A glutamate on one of the target's loops is the most distinctive residue of this site, since the starting binder meets it with a salt bridge, a backbone hydrogen bond and side-chain packing all at once. The target is a Bet v I/Major latex protein domain-containing protein from flowering plants (Mesangiospermae), and the binder is a helical minibinder of 69 residues.

Target sequence: MASNGKIEADLEVKSSTNKIWDIILDSATMFPKIFTEQYKSIEVLEGDGKSVGSIKLIKYQEGVPNVTFSKEKVETVDETNKSLTYSVIEGELLNYYKNFKVNVIVSAKGDGSLVKLSCEFEKASEEIPDPSNIKDFAVKSFQDLDAYILTKA

Starting binder: SEEEEEEVEELVDEAERAIERLARRGLRGDARRFREEVREIRNNPDLTDEQKNWRLYYVILKVRLALSQ

Predicted starting complex, target first:
């Protein structure tokens, strides 16, 4: 029996909301530069890579196990609230989690920012665990993103 | 790290439990191959603990997908 699920994570970071948001929107350029051990390349297949309907092809580094690529579609972008949702429309991940969508919201907190991540999905079966490994990877990635911004400032 | 090493052993235990379920359903050839994969990952001197965690996570996914069929 397939089941719907949701996991969430919050991360406090030191960088300003605008700096984090700009990198998220420009991820096709920036993520391969920041996360060199995970991303080999990100190519924009449709649209500009930032606006709703854009499709990006992510190719993973050879050391990343069991995934070689993903195609992601930008589903929503809210510039005012710094919120973006994307869905995974192709890739090995879909063997385990159907209708996989990620939302990222960046808001001010103190002198820095709060990054809220949520992931919605349909498990291929009830035997499939929640994607906690993907959640941990995302948290680590935003910690590294924050460090990147701080060293370039 | 010690925390990452502990996570490796937790994932090994989880994988082995799922593999045993697969064996009890009569899929002994598949179970043997998955056990070999877990052993190879766990004992690979060229992998960091983080790399082992990622690979073990996917062994668990593959075994559980097989259990769901």
């Amino acid at each position: 029996m397939a089941s719907n699920g949701k996991i969430e994570a919050d991360l406090e970071v030191k960088s300003s909301t605008n700096k984090i948001w700009d990198i998220i929107l420009d991820s096709a350029t920036m993520f391969p530069k920041i996360f060199t051990e995970q991303y080999k390349s990100i190519e924009v297949l449709e649209g500009d890579g930032k606006s709703v309907g854009s499709i990006k092809l992510i190719k993973y580094q050879e050391g990343v196990p069991n995934v070689t690529f993903s195609k992601e579609k930008v589903e929503t972008v809210d510039e005012t609230n710094k919120s973006l949702t994307y869905s995974v429309i192709e890739g090995e991940l879909l063997n385990y989690y159907k209708n996989f969508k990620v939302n990222v919201i960046v808001s001010a907190k103190g002198d820095g920012s709060l990054v809220k991540l949520s992931c919605e999905f349909e498990k291929a079966s009830e035997e499939i665990p929640d994607p906690s490994n993907i959640k941990d990877f995302a948290v680590k990635s935003f910690q590294d993103l924050d460090a990147y911004i701080l060293t370039k400032a | 790290s010690e925390e990452e090493e502990e996570e490796v052993e937790e994932l090994v235990d989880e994988a082995e439990r799922a593999i045993e379920r697969l064996a009890r359903r009569g899929l002994r050839g598949d179970a043997r191959r998955f056990r070999e994969e877990v052993r190879e990952i766990r004992n690979n001197p060229d992998l960091t603990d983080e790399q082992k965690n990622w690979r073990l996570y996917y062994v668990i996914l593959k075994v559980r997908l097989a259990l769901s069929q």

That glutamate is target Glu127. Binder Arg21 pairs with it from helix 1, while Arg64, Leu67 and Ser68 gather around it from helix 3. The rest of helix 3 lies across the target's Pro65, Asn66, Tyr96, Tyr97, Pro129, Asn133 and Phe137.

Each step makes one or two substitutions in the best binder so far, called the incumbent. All structures and changes in binding here are computed, not measured.

## Step 1: Arg55Ile and Leu61Tyr

With Arg55Ile and Leu61Tyr, predicted binding deteriorates versus the incumbent, here the starting design. Binder Arg55 originally rests on target Pro65, and binder Leu61 on target Tyr96 and Pro129. The variant has no reliable bound structure. A tyrosine may be too bulky for the leucine's place, but the two substitutions cannot be judged separately, and neither is kept.

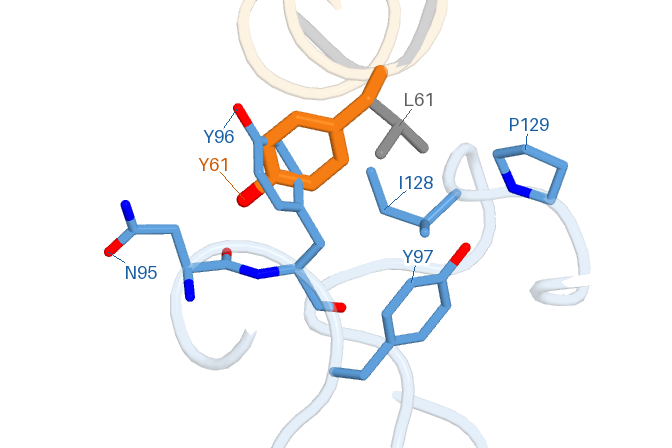
Leu61Tyr laid onto the earlier design's pose, with the old side chain gray, the new one orange, and target residues including Tyr96, Tyr97 and Pro129 blue. These views use one predicted model apiece and draw its polar contacts as dashes; the text counts only contacts that most of the models share.

## Step 2: Leu61Ile

Leu61Ile is evaluated alone, and the result is predicted to be a looser binder than the incumbent. Its placement on the target is uncertain. Isoleucine matches leucine in size but branches nearer the backbone, so the fit against target Tyr96 and Pro129 probably depends on shape as well as hydrophobicity. Leu61 stays.

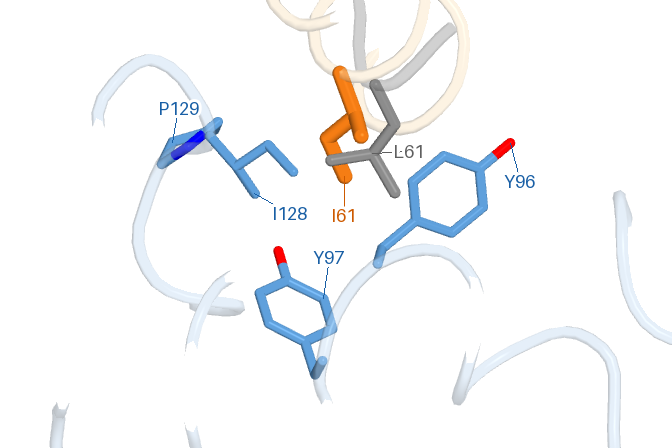
Leu61Ile beside target Tyr96, Tyr97, Ile128 and Pro129.

## Step 3: Leu61Ile and Leu67Met

If Leu61Ile and Leu67Met were made together, binding would probably be compromised. The second substitution replaces a leucine lying against target Glu127, and no dependable complex emerges. Leu61Ile is already unfavorable alone, so we learn only that methionine fails to rescue it. The pair is dropped.

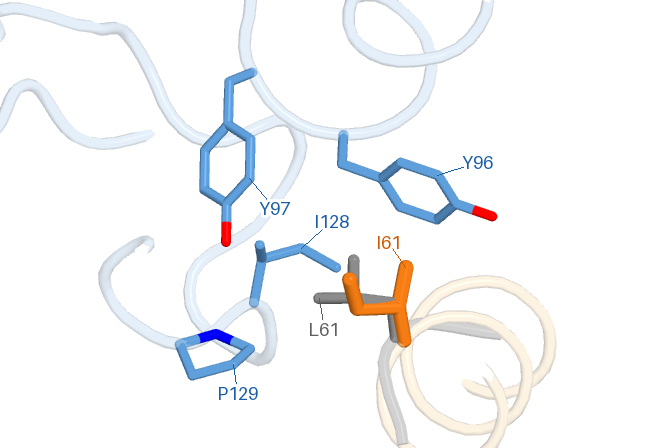
Leu61Ile laid onto the earlier design's pose, near target Tyr96, Tyr97, Ile128 and Pro129.

## Step 4: Lys62Asn

Lys62Asn is flagged as making little difference to predicted affinity. The lysine only grazes target Asn66 and Tyr96. The asparagine sits against Tyr96 and hydrogen-bonds to it, and binder Tyr58 also reaches that ring. A new hydrogen bond often does no more than replace one made to water, which may explain the tie. The incumbent stands.

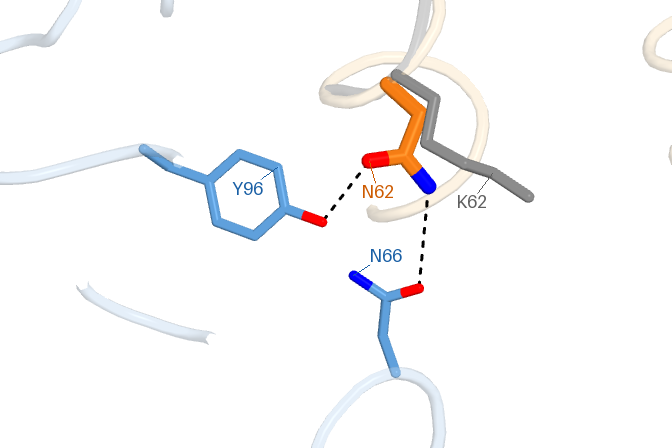
Lys62Asn with target Asn66 and Tyr96.

## Step 5: Arg64Asn

For the Arg64Asn variant, the computed strength of binding persists. Asparagine gives up the arginine's hydrogen bond to the backbone of target Glu127, but touches both Glu127 and Ile128. Among other shifts, binder Arg21 loses its salt bridge, while binder Trp54 and Tyr58 reach target Ile134 and Tyr96, respectively. Gains and losses plausibly cancel, and Arg64 is retained.

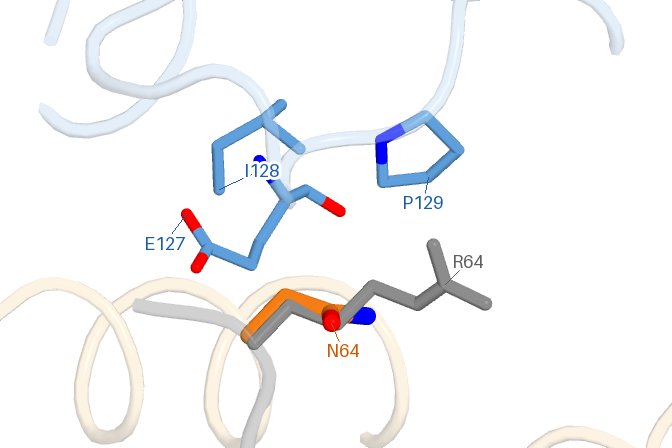
Arg64Asn against target Glu127, Ile128 and Pro129.

## Step 6: Leu67Arg

With Leu67Arg, modelled binding deteriorates versus the incumbent. The leucine leans on target Glu127, so a positive charge might seem attractive here, yet the variant cannot be placed with confidence. Perhaps another arginine crowds a glutamate already attended by binder Arg21 and Arg64. Leu67 stays.

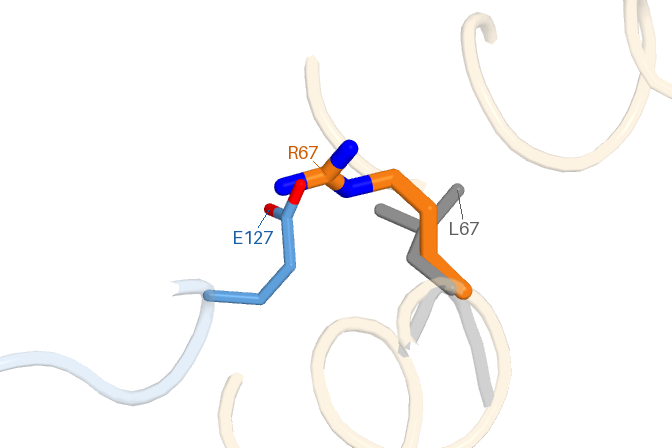
Leu67Arg laid onto the earlier design's pose, next to target Glu127.

## Step 7: Arg64Met

Next comes Arg64Met, and the resulting binder is predicted to be about as tight as the incumbent. Methionine lies along target Glu127 and Ile128 without the backbone hydrogen bond, and binder Trp54, Tyr58 and Leu61 gain some packing. Taken with Arg64Asn, this suggests that the bond is dispensable when other contacts compensate. The substitution is not adopted.

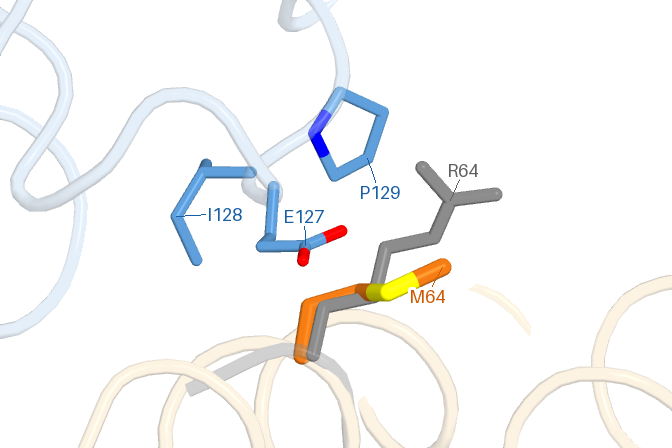
Arg64Met against target Glu127, Ile128 and Pro129.

## Step 8: Arg21Lys

If Arg21Lys were made, binding would be expected to suffer. Arg21 forms the salt bridge to target Glu127, and the lysine variant yields no trustworthy structure. Lysine keeps the charge but lacks arginine's reach and its flat, multi-donor tip. That is at best a partial explanation, because step 5 loses the same bridge with no clear penalty. Arg21 remains.

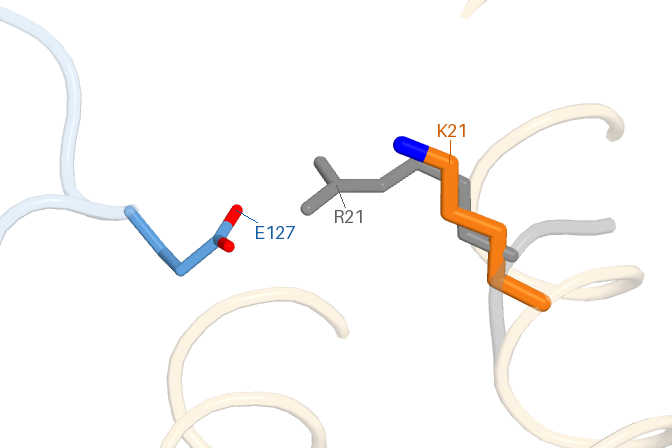
Arg21Lys and target Glu127.

## Step 9: Arg21Tyr and Trp54Gln

Arg21Tyr with Trp54Gln is flagged for a predicted loss of affinity. One substitution removes the charge facing target Glu127, and the other removes the large ring lying on target Pro65, Asn133 and Phe137. Either or both could be responsible, and the new contacts are unresolved. Both are discarded.

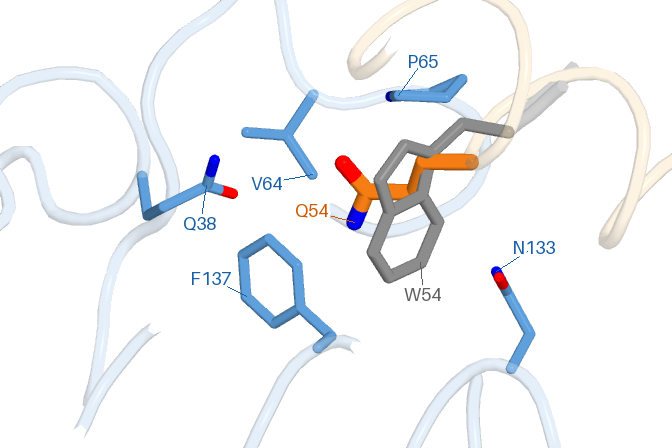
Trp54Gln among target Gln38, Val64, Pro65, Asn133 and Phe137.

## Step 10: Tyr58Phe

For the Tyr58Phe variant, the predicted strength of binding grows. Tyrosine contacts target Asn66, whereas phenylalanine also reaches Val67 and Tyr96. Nearby, binder Trp54 picks up target Ile134, and binder Leu61 picks up target Tyr97. The likely reason is that a ring without a hydroxyl, which is costly to bury, settles more readily among nonpolar groups. This variant becomes the incumbent.

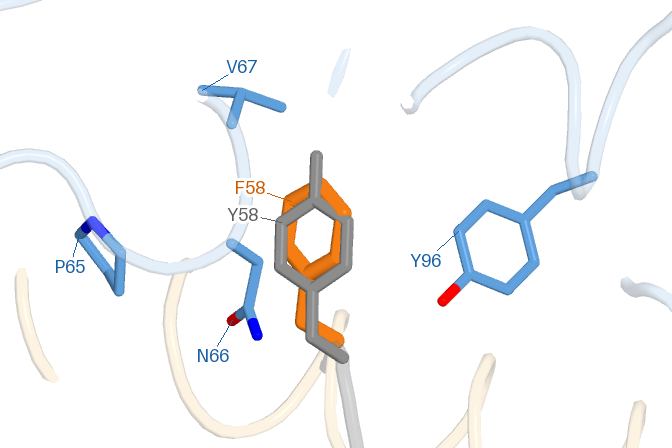
Tyr58Phe with target Pro65, Asn66, Val67 and Tyr96.

## Step 11: Trp54Met

With Trp54Met, computed binding holds steady versus the new incumbent. Methionine keeps contact with target Pro65 and Phe137 but not Ile134. Binder Phe58 slips off target Tyr96, while binder Arg55 gains a hydrogen bond to the backbone of target Gly63. A flexible nonpolar side chain can apparently do much of the ring's work. With no gain, Trp54 stays.

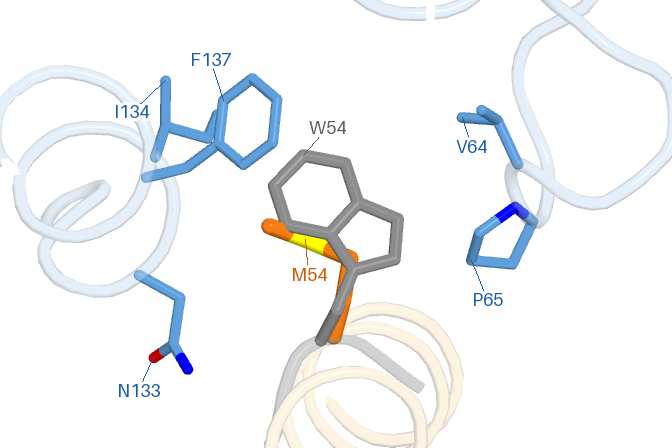
Trp54Met near target Pro65, Ile134 and Phe137.

## Step 12: Arg64Tyr and Ser68Arg

Arg64Tyr and Ser68Arg are evaluated together, and the result is predicted to be a far looser binder. Both original residues touch target Glu127, and Arg64 also meets target Pro129. The variant finds no convincing bound arrangement. A rigid ring and a much longer side chain may overcrowd this loop, though neither is tested alone. The incumbent is unchanged.

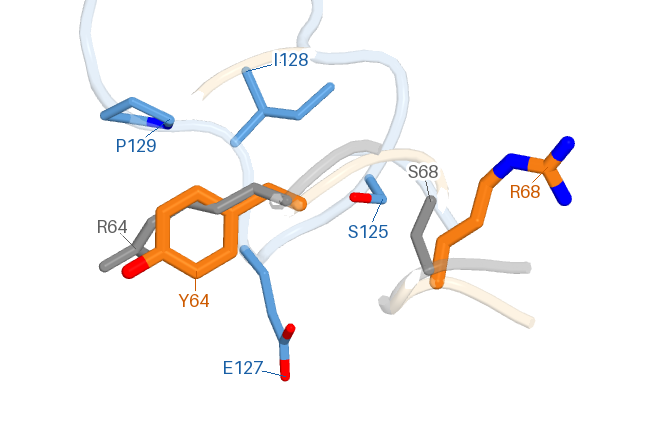
Arg64Tyr and Ser68Arg by target Ser125, Glu127, Ile128 and Pro129.

## Step 13: Arg55Lys and Ser68Leu

If Arg55Lys and Ser68Leu were made, binding would be expected to weaken severely. In the incumbent, Arg55 meets target Pro65 and Ser68 meets target Glu127, but the replacements cannot be located reliably. This step and the previous one both enlarge residue 68, which hints at limited room there without proving it. Neither substitution is carried forward.

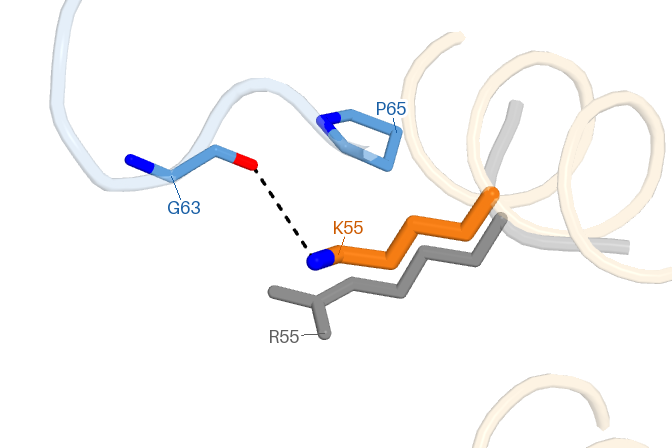
Arg55Lys beside target Gly63 and Pro65.

## Step 14: Glu7Gln and Glu50Trp

Glu7Gln with Glu50Trp is flagged for a predicted gain in affinity. Binder residue 7 has no consistent target contact in either form. At position 50, glutamate lies against target Lys140, whereas tryptophan spreads over target Glu37, Gln38 and Phe137. Binder Phe58 meanwhile leaves target Asn66.

The broad new ring is the more visible explanation, but shedding negative charge could also help near an acidic surface, so the credit cannot be divided. Both substitutions join Tyr58Phe in the incumbent.

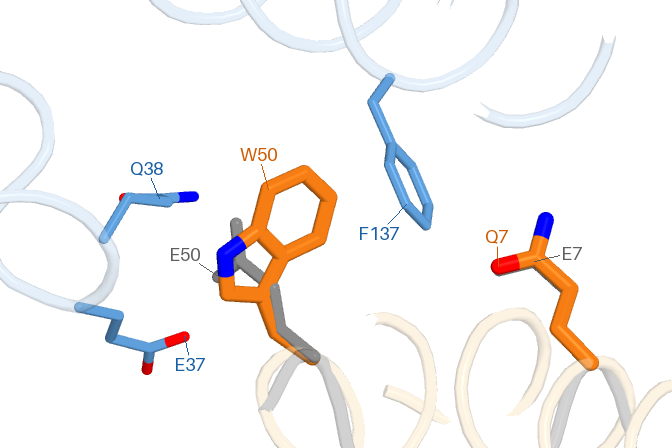
Glu50Trp and Glu7Gln, with the old binder laid onto the new pose and target Glu37, Gln38 and Phe137 drawn.

## Step 15: Leu65Ile

For the Leu65Ile variant, the modelled strength of binding shrinks sharply. Leucine spans target Tyr96 and Ile128, and the isoleucine version has no well-defined position on the target. As at binder position 61, branching beside the backbone may spoil the fit, and it also suits a helix less well. Leu65 is kept.

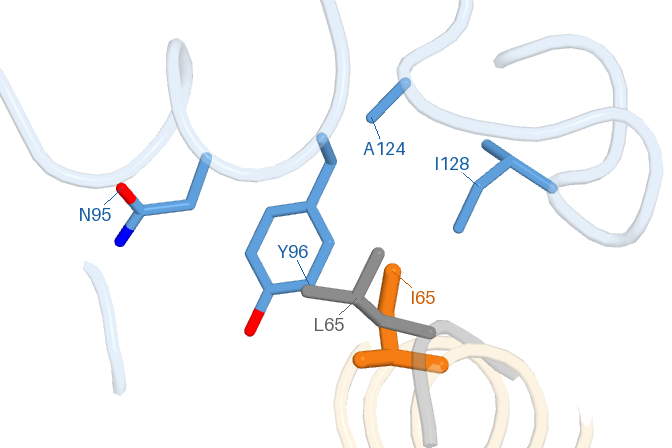
Leu65Ile among target Asn95, Tyr96, Ala124 and Ile128.

## Step 16: Arg55Ser

With Arg55Ser, predicted binding improves greatly over the incumbent. By now the arginine lies along target Gly63 and Val64 and hydrogen-bonds to the backbone of target Glu62 and Gly63. Serine simply touches target Pro65. Helix 2 also engages, with the binder's Glu37 hydrogen-bonding to target Asn66 and its Ile41 meeting target Pro65.

A small side chain plausibly lets this target loop nestle closer. That seems to outweigh both the lost hydrogen bonds and a new like-charge approach between binder Glu4 and target Glu37. Arg55Ser is carried forward.

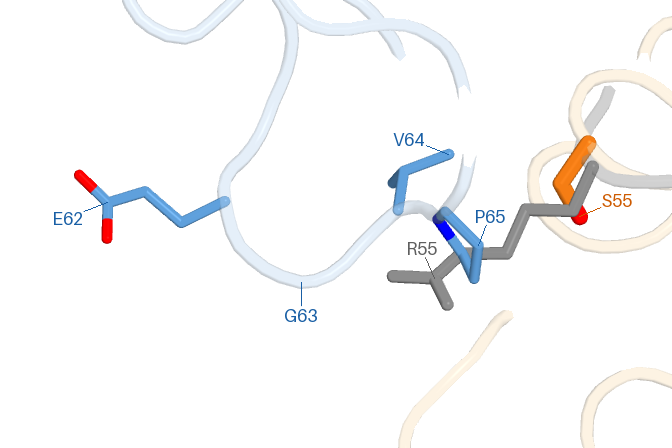
Arg55Ser alongside target Glu62, Gly63, Val64 and Pro65.

## Step 17: Leu65Met

The substitution under evaluation is Leu65Met, and the binder is computed to be about as tight as the incumbent. Methionine retains target Tyr96 and Ile128 and adds Ala124. Against that, binder Thr48 loses its hydrogen bond to target Glu37, and binder Lys62 leaves target Tyr96. An unbranched chain seems to adapt where isoleucine does not, but Leu65 stays.

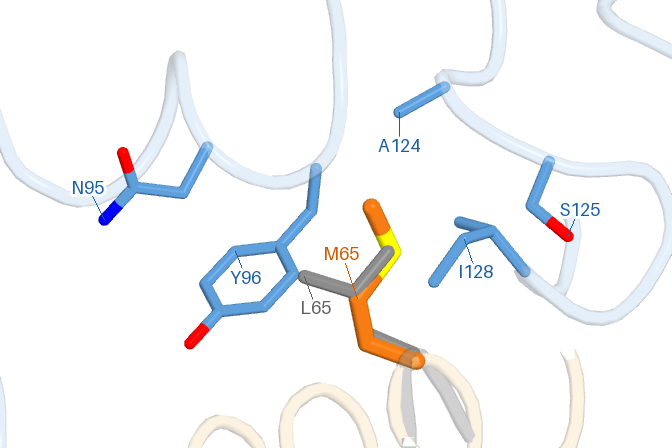
Leu65Met near target Tyr96, Ala124 and Ile128.

## Step 18: Ile41Phe and Leu65Arg

If Ile41Phe and Leu65Arg were made, binding would be expected to decline. Phenylalanine rests on target Pro65 as isoleucine does. Arginine keeps target Tyr96 but trades Ile128 for Asn95, and the contacts of binder Leu47 and Trp54 rearrange. A charge in a nonpolar spot may be the cost, although the larger ring could also disturb the Pro65 loop. Neither is kept.

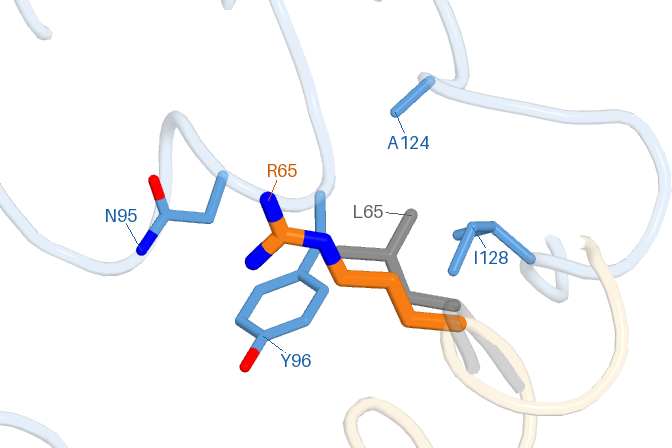
Leu65Arg among target Asn95, Tyr96, Ala124 and Ile128.

## Step 19: Ile41Leu

For the Ile41Leu variant, the predicted strength of binding persists. Both isomers contact target Pro65, although in the variant binder Leu47 leaves that proline and binder Leu65 leaves target Ile128. Position 41 appears less particular about branching than positions 61 and 65. The incumbent stands.

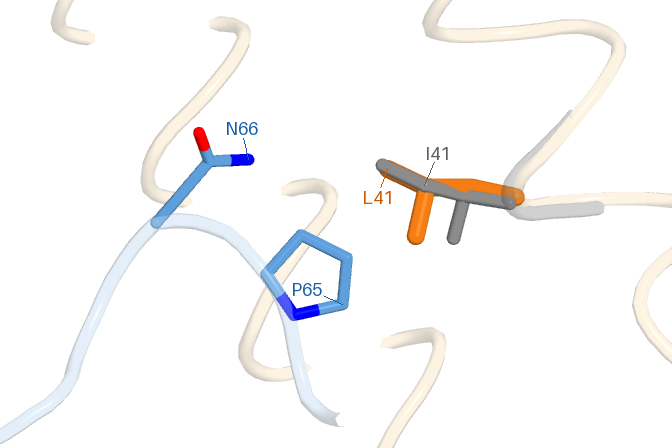
Ile41Leu beside target Pro65 and Asn66.

## What the target wants from a binder

The best design overall is the one from step 16, carrying Glu7Gln, Glu50Trp, Arg55Ser and Tyr58Phe. It is predicted to bind far better than the start, and its interface is modelled with confidence.

Final binder: SEEEEEQVEELVDEAERAIERLARRGLRGDARRFREEVREIRNNPDLTDWQKNWSLYFVILKVRLALSQ

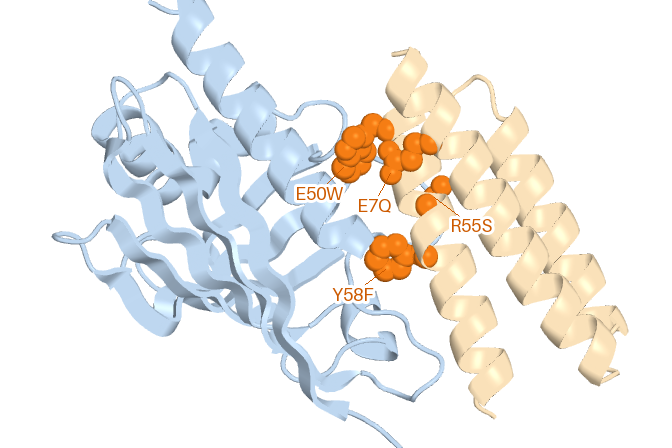
The whole final complex, with the target pale blue, the binder pale orange and the side chains that differ from the start as orange spheres.

The predictions favor a largely nonpolar face along binder helix 3. At one end, Trp50 and Trp54 cover target Phe137, although Trp50 is tested only alongside Gln7 and methionine can stand in at 54 in an earlier design. Position 58 prefers phenylalanine to tyrosine against target Val67, Leu93 and Tyr96. Leucines at 61 and 65 continue the packing on target Tyr96, with methionine acceptable at 65. Binder Tyr57 hydrogen-bonds to target Tyr97 but is never varied.

At the target's Pro65 loop, the predictions favor a small serine at binder position 55, supported by isoleucine or leucine at 41. Around target Glu127, they favor keeping the binder's Arg21, Leu67 and Ser68, while position 64 accepts arginine, asparagine or methionine.

The choices they disfavor are isoleucine at 61 or 65, lysine at 21 and arginine at 67. On the weaker evidence of paired substitutions, bulky residues at 68 and arginine at 65 are also best avoided.